# Side-chain changes in a minibinder against a CBS domain-containing protein

The starting design is a 76-residue helical minibinder that lays its first and third helices against a CBS domain-containing protein from Actinomycetota. All structures and outcomes described here are computed, and none has been measured.

Target sequence: MFVQDIMVSDLVTIGPSASIADAAAVMLQKGTTSLFVTHSDKLLGIITDSDILYSVVAQGFAPTEHQIWEFMDFNPPIANPGMDILALISLMDRYRLTKLPVIEEGKLIGTVTLADIAAKLDLM

Starting binder: MLNKDNGKNVIEFYRDIAEKYGMPESKKKLEEILEKLNDPDFTDEEAVALMNKEEPFIKSFPAAGRPKALAAKRAQ

A model of the two together, with the target as the first chain:
Amino acid sequence: MFVQDIMVSDLVTIGPSASIADAAAVMLQKGTTSLFVTHSDKLLGIITDSDILYSVVAQGFAPTEHQIWEFMDFNPPIANPGMDILALISLMDRYRLTKLPVIEEGKLIGTVTLADIAAKLDLM
Amino acid sequence: MLNKDNGKNVIEFYRDIAEKYGMPESKKKLEEILEKLNDPDFTDEEAVALMNKEEPFIKSFPAAGRPKALAAKRAQ
């Protein structure tokens, strides 16, 4: 079983030059705690609700006055469509992540979550 | 982690940031990194190592340009 067998194409993304306030609003509107930061379908990084709380708000920065690229994780772990599911689970565990971007030929093509893995395994 | 193609995308973005904010020494360093990533003989393993090595430099961009100046103005 490979990442391509369980990944979904329902992406919640944002541009790197949007404000931190915009990122928080998208998270609220979409009901998600993380956004993939993209430009022209290319992944640049990941921004989370924890980044906003601890690196922006707690540090006294105004969310309306700062852009996502200033705080995003530009070096996140990524998955590819041919990655084995056990390798994917190990990667998620190592980085303490439940959601990873799926990249093929430099383009963000999907997302894979621990919940999606669990749902697929239950159907088998 | 990142492969060579993703490393190139990230470095190109930060090169453009360095250009936009007038950071010529940072731009030059990012161009040197990009030259390595564009080398057809440079492997994905080498690209991961290079991005990890350069992470502190790239993380310094927000601190180099904006947040300290705003904090200093508010304190006065």
């Amino acid at each position: 079983m490979f990442v391509q067998d369980i990944m979904v194409s329902d992406l919640v993304t944002i541009g790197p030059s949007a404000s931190i306030a915009d990122a928080a609003a998208v998270m609220l509107q979409k009901g998600t705690t993380s956004l993939f930061v993209t430009h022209s379908d290319k992944l640049l990084g990941i921004i989370t609700d924890s980044d906003i709380l601890y690196s922006v708000v707690a540090q006294g920065f105004a969310p309306t006055e700062h852009q996502i690229w200033e705080f995003m994780d530009f070096n996140p772990p990524i998955a590819n469509p041919g990655m084995d599911i056990l390798a994917l689970i190990s990667l998620m565990d190592r980085y303490r992540l439940t959601k990873l971007p799926v990249i093929e030929e430099g383009k963000l093509i999907g997302t894979v979550t621990l919940a999606d893995i669990a749902a697929k395994l239950d159907l088998m | 982690m990142l492969n060579k193609d993703n490393g190139k995308n990230v470095i190109e973005f930060y090169r453009d940031i360095a250009e936009k904010y007038g950071m010529p020494e940072s731009k030059k360093k990012l161009e040197e990194i990009l030259e390595k990533l564009n080398d057809p003989d440079f492997t994905d393993e080498e690209a991961v190592a290079l991005m990890n090595k350069e992470e502190p430099f790239i993380k310094s961009f927000p601190a180099a340009g904006r947040p300290k100046a705003l904090a200093a103005k508010r304190a006065q």

On binder helix 1, V10, F13, Y14, I17 and Y21 cover a hydrophobic patch formed by target P16, L44, W69, M72 and F74. On helix 3, binder E55, I58 and K59 flank target F74, binder N52 and E55 hydrogen-bond to target N75, and binder R66 forms a salt bridge with target E70.

Each candidate is made from, and compared with, the best design so far, called the reference. Mutations are always in the binder.

## V48E and E55L

Together, V48E and E55L on helix 3 are predicted to be very harmful. Leucine still rests on target F74 but cannot keep glutamate's hydrogen bond to target N75, while binder E48 only grazes target Y95. The lost bond may contribute, and the reference stands.

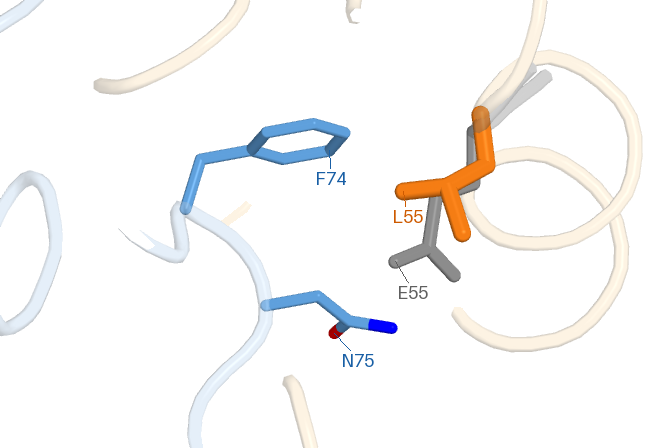
E55L beside target F74 and N75, with the old side chain gray, the new one orange and target residues blue. The close-ups each come from a single predicted structure, whose polar contacts are dashed; the text goes by what most predictions agree on, which may be fewer bonds.

## M1I and I58K

The prediction for M1I with I58K is strongly harmful. The binder's first residue remains peripheral, but K58 loses isoleucine's contact with target F74 and the pose shifts. A charged side chain plausibly suits this hydrophobic spot poorly.

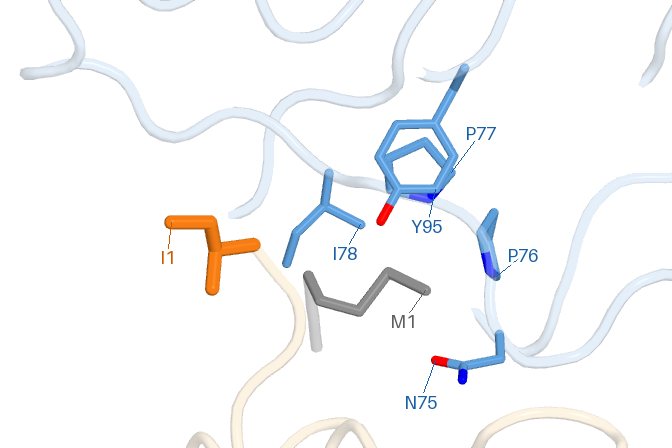
M1I near target P76, P77 and I78.

## M1S and P67E

M1S and P67E are predicted to be very helpful, and this candidate becomes the reference. Serine, like methionine, only skims target P76 to I78, and binder position 67 makes no lasting contact either way. Its neighbour R66, however, gains contact with target F61 and F71 and a hydrogen bond to the target E70 backbone. Removing proline may let helix 3 settle, although neither mutation is tested alone.

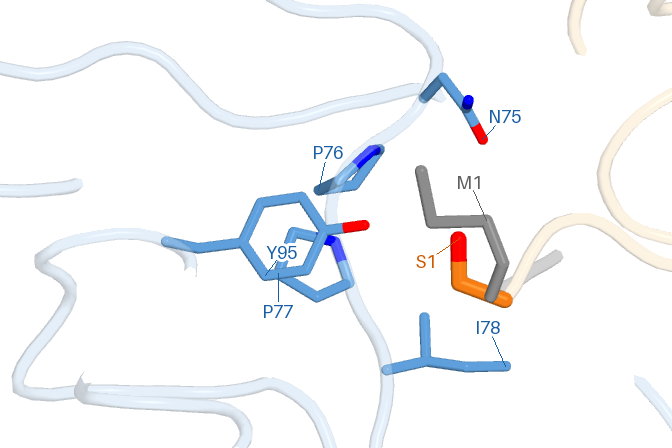
M1S near target N75, P76, P77 and I78.

## K59R and R66Q

Combining K59R and R66Q on helix 3 is predicted to be very harmful. Binder R59 leans on target F74 as lysine does. The shorter Q66 stays against target F61, H66 and F71 but loses both the packing and the backbone hydrogen bond at target E70, making it the likelier cause.

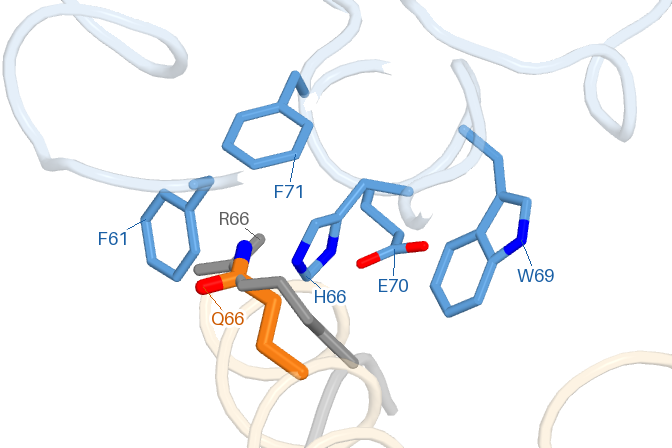
R66Q among target F61, H66, E70 and F71.

## I17M and R66S

The candidate with I17M and R66S is predicted to be severely harmful. Methionine preserves helix 1's contact with target W69, whereas serine gives up all of arginine's steady contacts, and the binder moves. Serine is probably too short to reach the aromatic cluster around target F71.

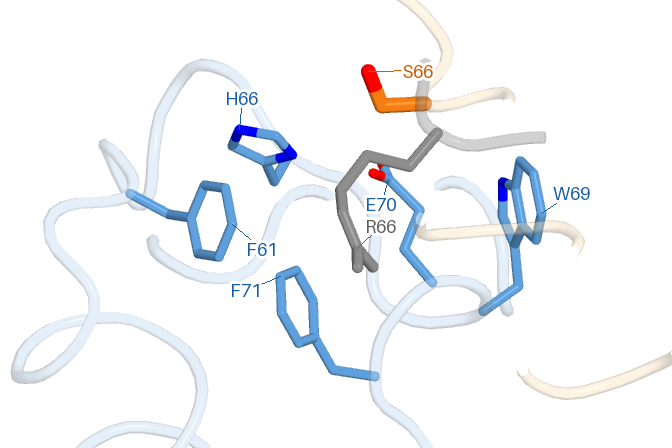
R66S with target F61, H66, E70 and F71.

## P62T

On its own, P62T is predicted to be helpful and is carried forward. This helix 3 position switches from target E70 to target W69, while binder Y14 regains contact with target W69 and M72, including its backbone hydrogen bond. Threonine restores the backbone NH that proline lacks, which may help seat the helix.

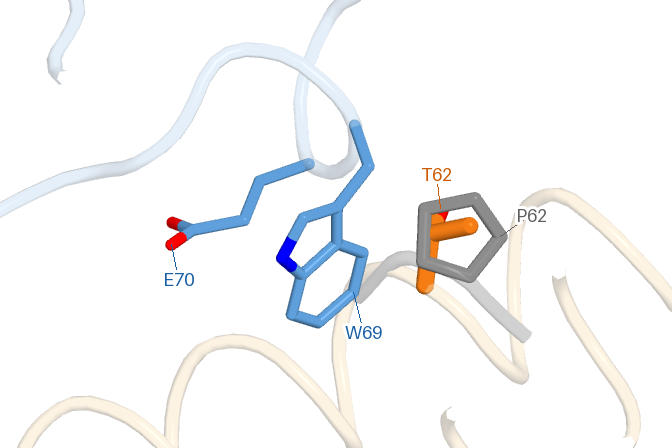
P62T beside target W69 and E70.

## Y14F and A63P

Y14F paired with A63P is predicted to be very harmful. Phenylalanine keeps helix 1 against target W69, M72 and F74 but lacks the hydroxyl that bonds to the target backbone. Proline adds contact with target E70, yet binder R66 leaves target F61 and H66, suggesting a distorted helix 3.

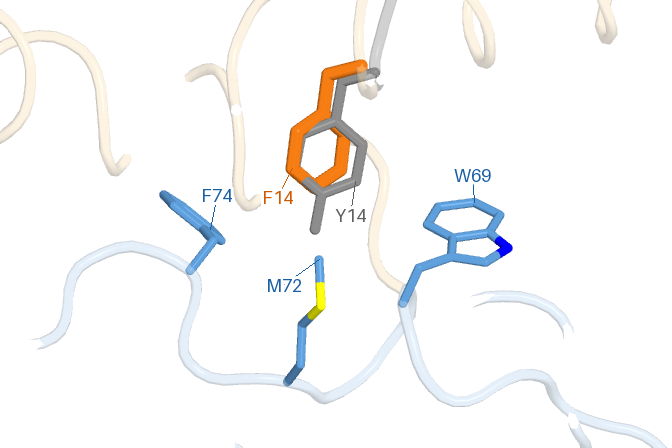
Y14F against target W69, M72 and F74.

## L2S and Y14I

L2S and Y14I are predicted to be harmless but bring no gain, so neither is kept. Where binder L2 only brushes target I78, serine hydrogen-bonds to the target I103 backbone. Isoleucine retains target F74 but loses target W69 and M72, so the two helix 1 changes may cancel.

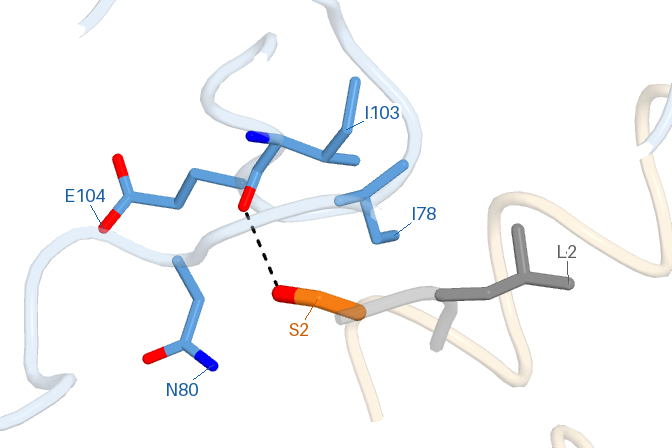
L2S near target I78, N80 and I103, with the old binder overlaid on the new pose.

## N9D and F13V

The predicted effect of N9D with F13V is neutral, leaving the reference unchanged. Valine keeps target L44 but no longer reaches target P16 or W69. One helical turn away, aspartate adds a salt bridge to target K42, which may offset the missing ring.

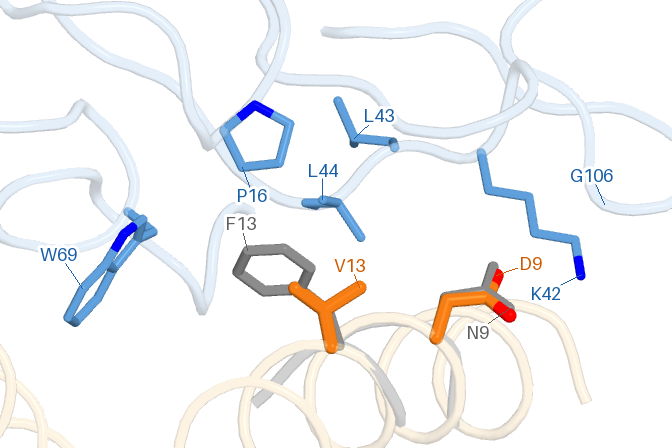
N9D and F13V with target P16, K42, L44 and W69.

## L2T and Y14F

L2T and Y14F are jointly predicted to be helpful, and both enter the reference. Threonine nestles against target I78, N80 and I103, replacing leucine's glancing touch. Binder F14 holds target M72 and F74 while giving up target W69. The tyrosine hydrogen bond thus appears dispensable, which points to A63P as the earlier liability.

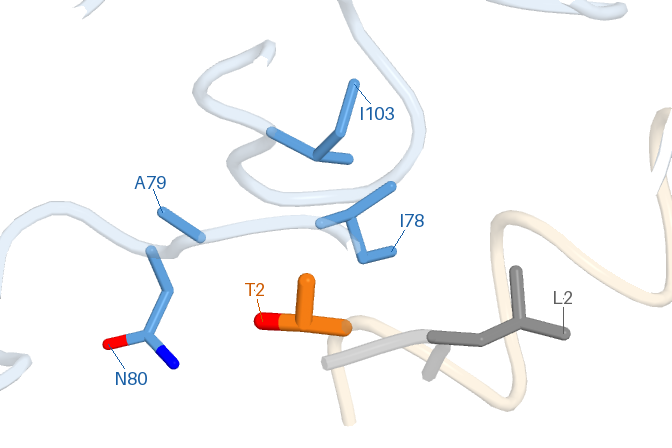
L2T near target I78, N80 and I103, with the old binder overlaid on the new pose.

## N52P and R74F

Introducing N52P and R74F is predicted to be harmful. Proline removes a hydrogen bond to target N75, and phenylalanine abandons a salt bridge with target E65 without finding another partner. Either polar loss could matter, as could proline's strain on helix 3.

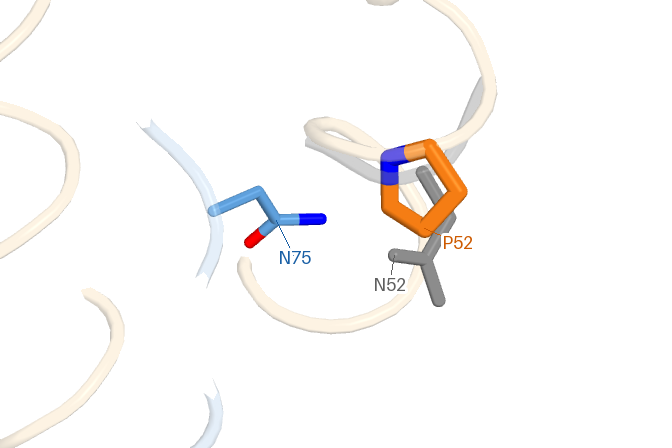
N52P beside target N75.

## V10A and E55R

For V10A with E55R, the predicted effect is harmful. Alanine scarcely reaches target L44 and F74, which valine covers. Arginine stays on target F74 and trades the hydrogen bond with target N75 for a salt bridge with target D73. That charge match apparently cannot cover the combined losses.

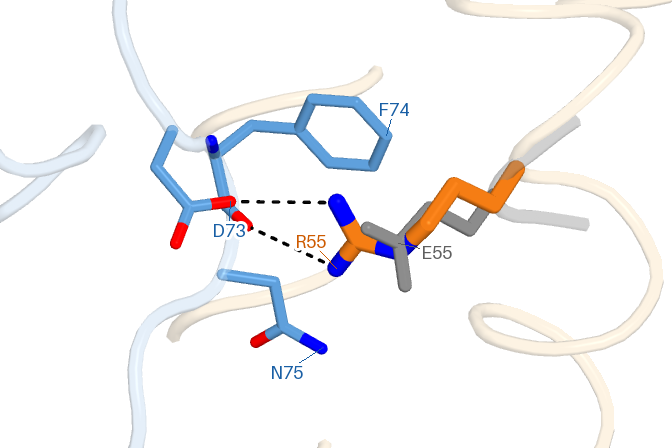
E55R with target D73, F74 and N75.

## F13I and M51L

F13I and M51L are predicted to be very harmful. Isoleucine touches target H39 and L44 but loses the ring's reach to target P16, W69 and M72. On helix 3, leucine moves against target N75, while binder E55 loses its bond there. Either disturbance may be responsible.

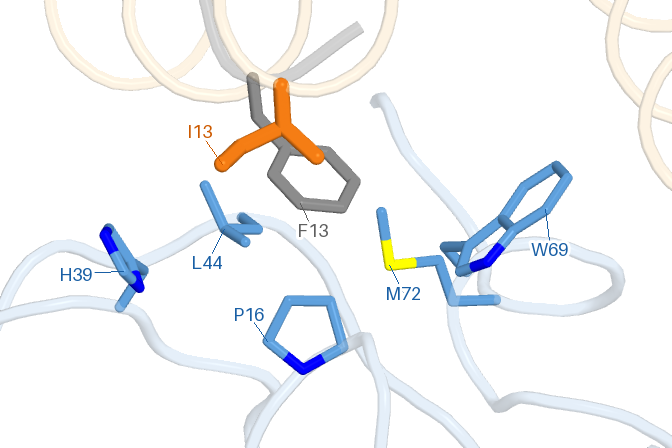
F13I among target P16, H39, L44, W69 and M72.

## N6Y and A69L

N6Y with A69L is predicted to be harmless, without benefit, and is not kept. Tyrosine extends from target I78 across surrounding hydrophobic residues and bonds to the backbones of target L44 and F74. Leucine firms up faint contacts with target Q67 and W69. Contacts lost at binder T2, L70 and K73 may offset these additions.

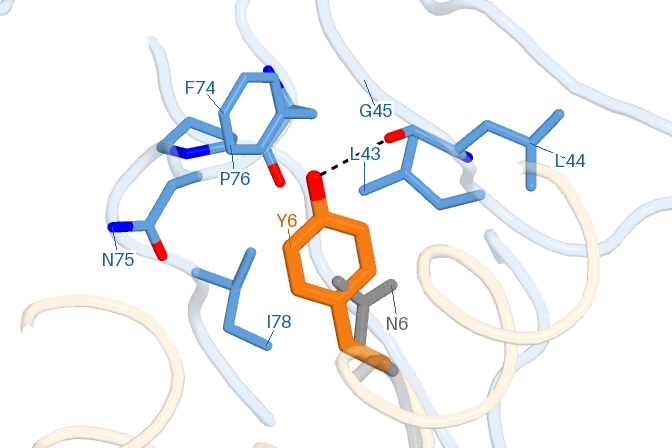
N6Y among target L43, L44, F74, P76 and I78.

## T2L

The reversion T2L is predicted to be neutral, so threonine stays. Leucine now meets the same target residues, I78, N80 and I103. This tolerance suggests that Y14F supplies much of the earlier gain, although its contacts do not explain why.

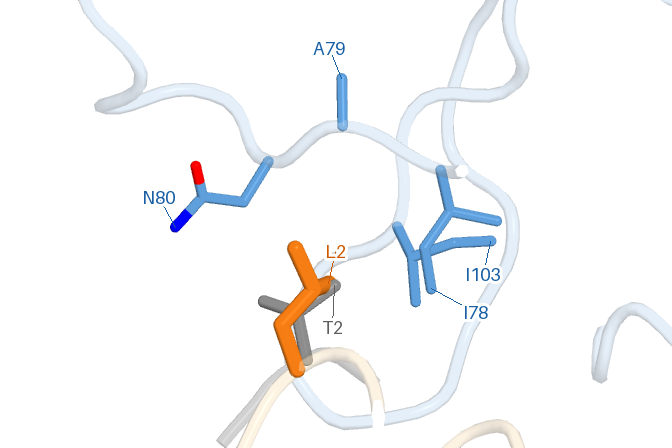
T2L beside target I78, N80 and I103.

## F13M and G65V

F13M and G65V together are predicted to be strongly harmful. Methionine retains target P16, W69 and M72 but loses target L44. On helix 3, valine presses on target W69, which glycine hardly touches. A missing ring or added bulk could unsettle the interface, where binder F14 also loses target M72.

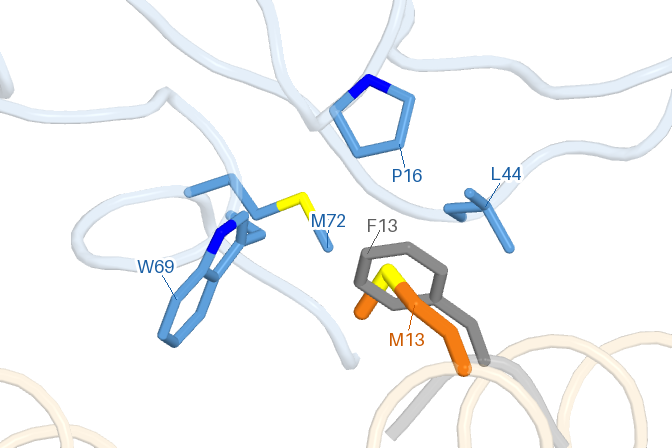
F13M among target P16, L44, W69 and M72.

## The final design and the target's preferences

The best design carries M1S, L2T, Y14F, P62T and P67E. Together they are predicted to be very helpful relative to the start, and the interface is modelled with confidence.

Final binder: STNKDNGKNVIEFFRDIAEKYGMPESKKKLEEILEKLNDPDFTDEEAVALMNKEEPFIKSFTAAGREKALAAKRAQ

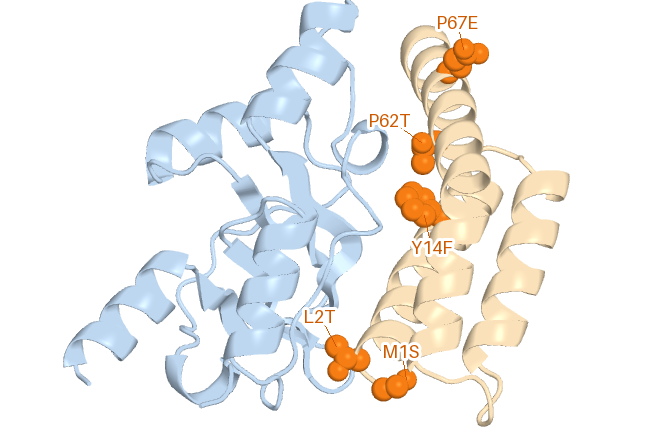
The final complex, with the target pale blue, the binder pale orange and side chains that differ from the start as orange spheres.

On binder helix 1, the predictions favor hydrophobic V10, F13, F14 and I17 over target L44, W69, M72 and F74. Replacing binder F13 is tolerated only in the candidate that also gains a salt bridge to target K42. Binder position 2 accepts threonine or leucine.

On binder helix 3, they favor hydrophobic I58 at target F74, threonine over proline at position 62, and a long arginine at position 66 reaching the target E70 backbone. Polar partners complete the interface: binder N52 and E55 for target N75, and binder R74 for target E65. The predictions disfavor new prolines in this helix and shorter side chains at position 66, and extra contact alone does not ensure a gain. Most of these preferences come from paired mutations and remain inferences.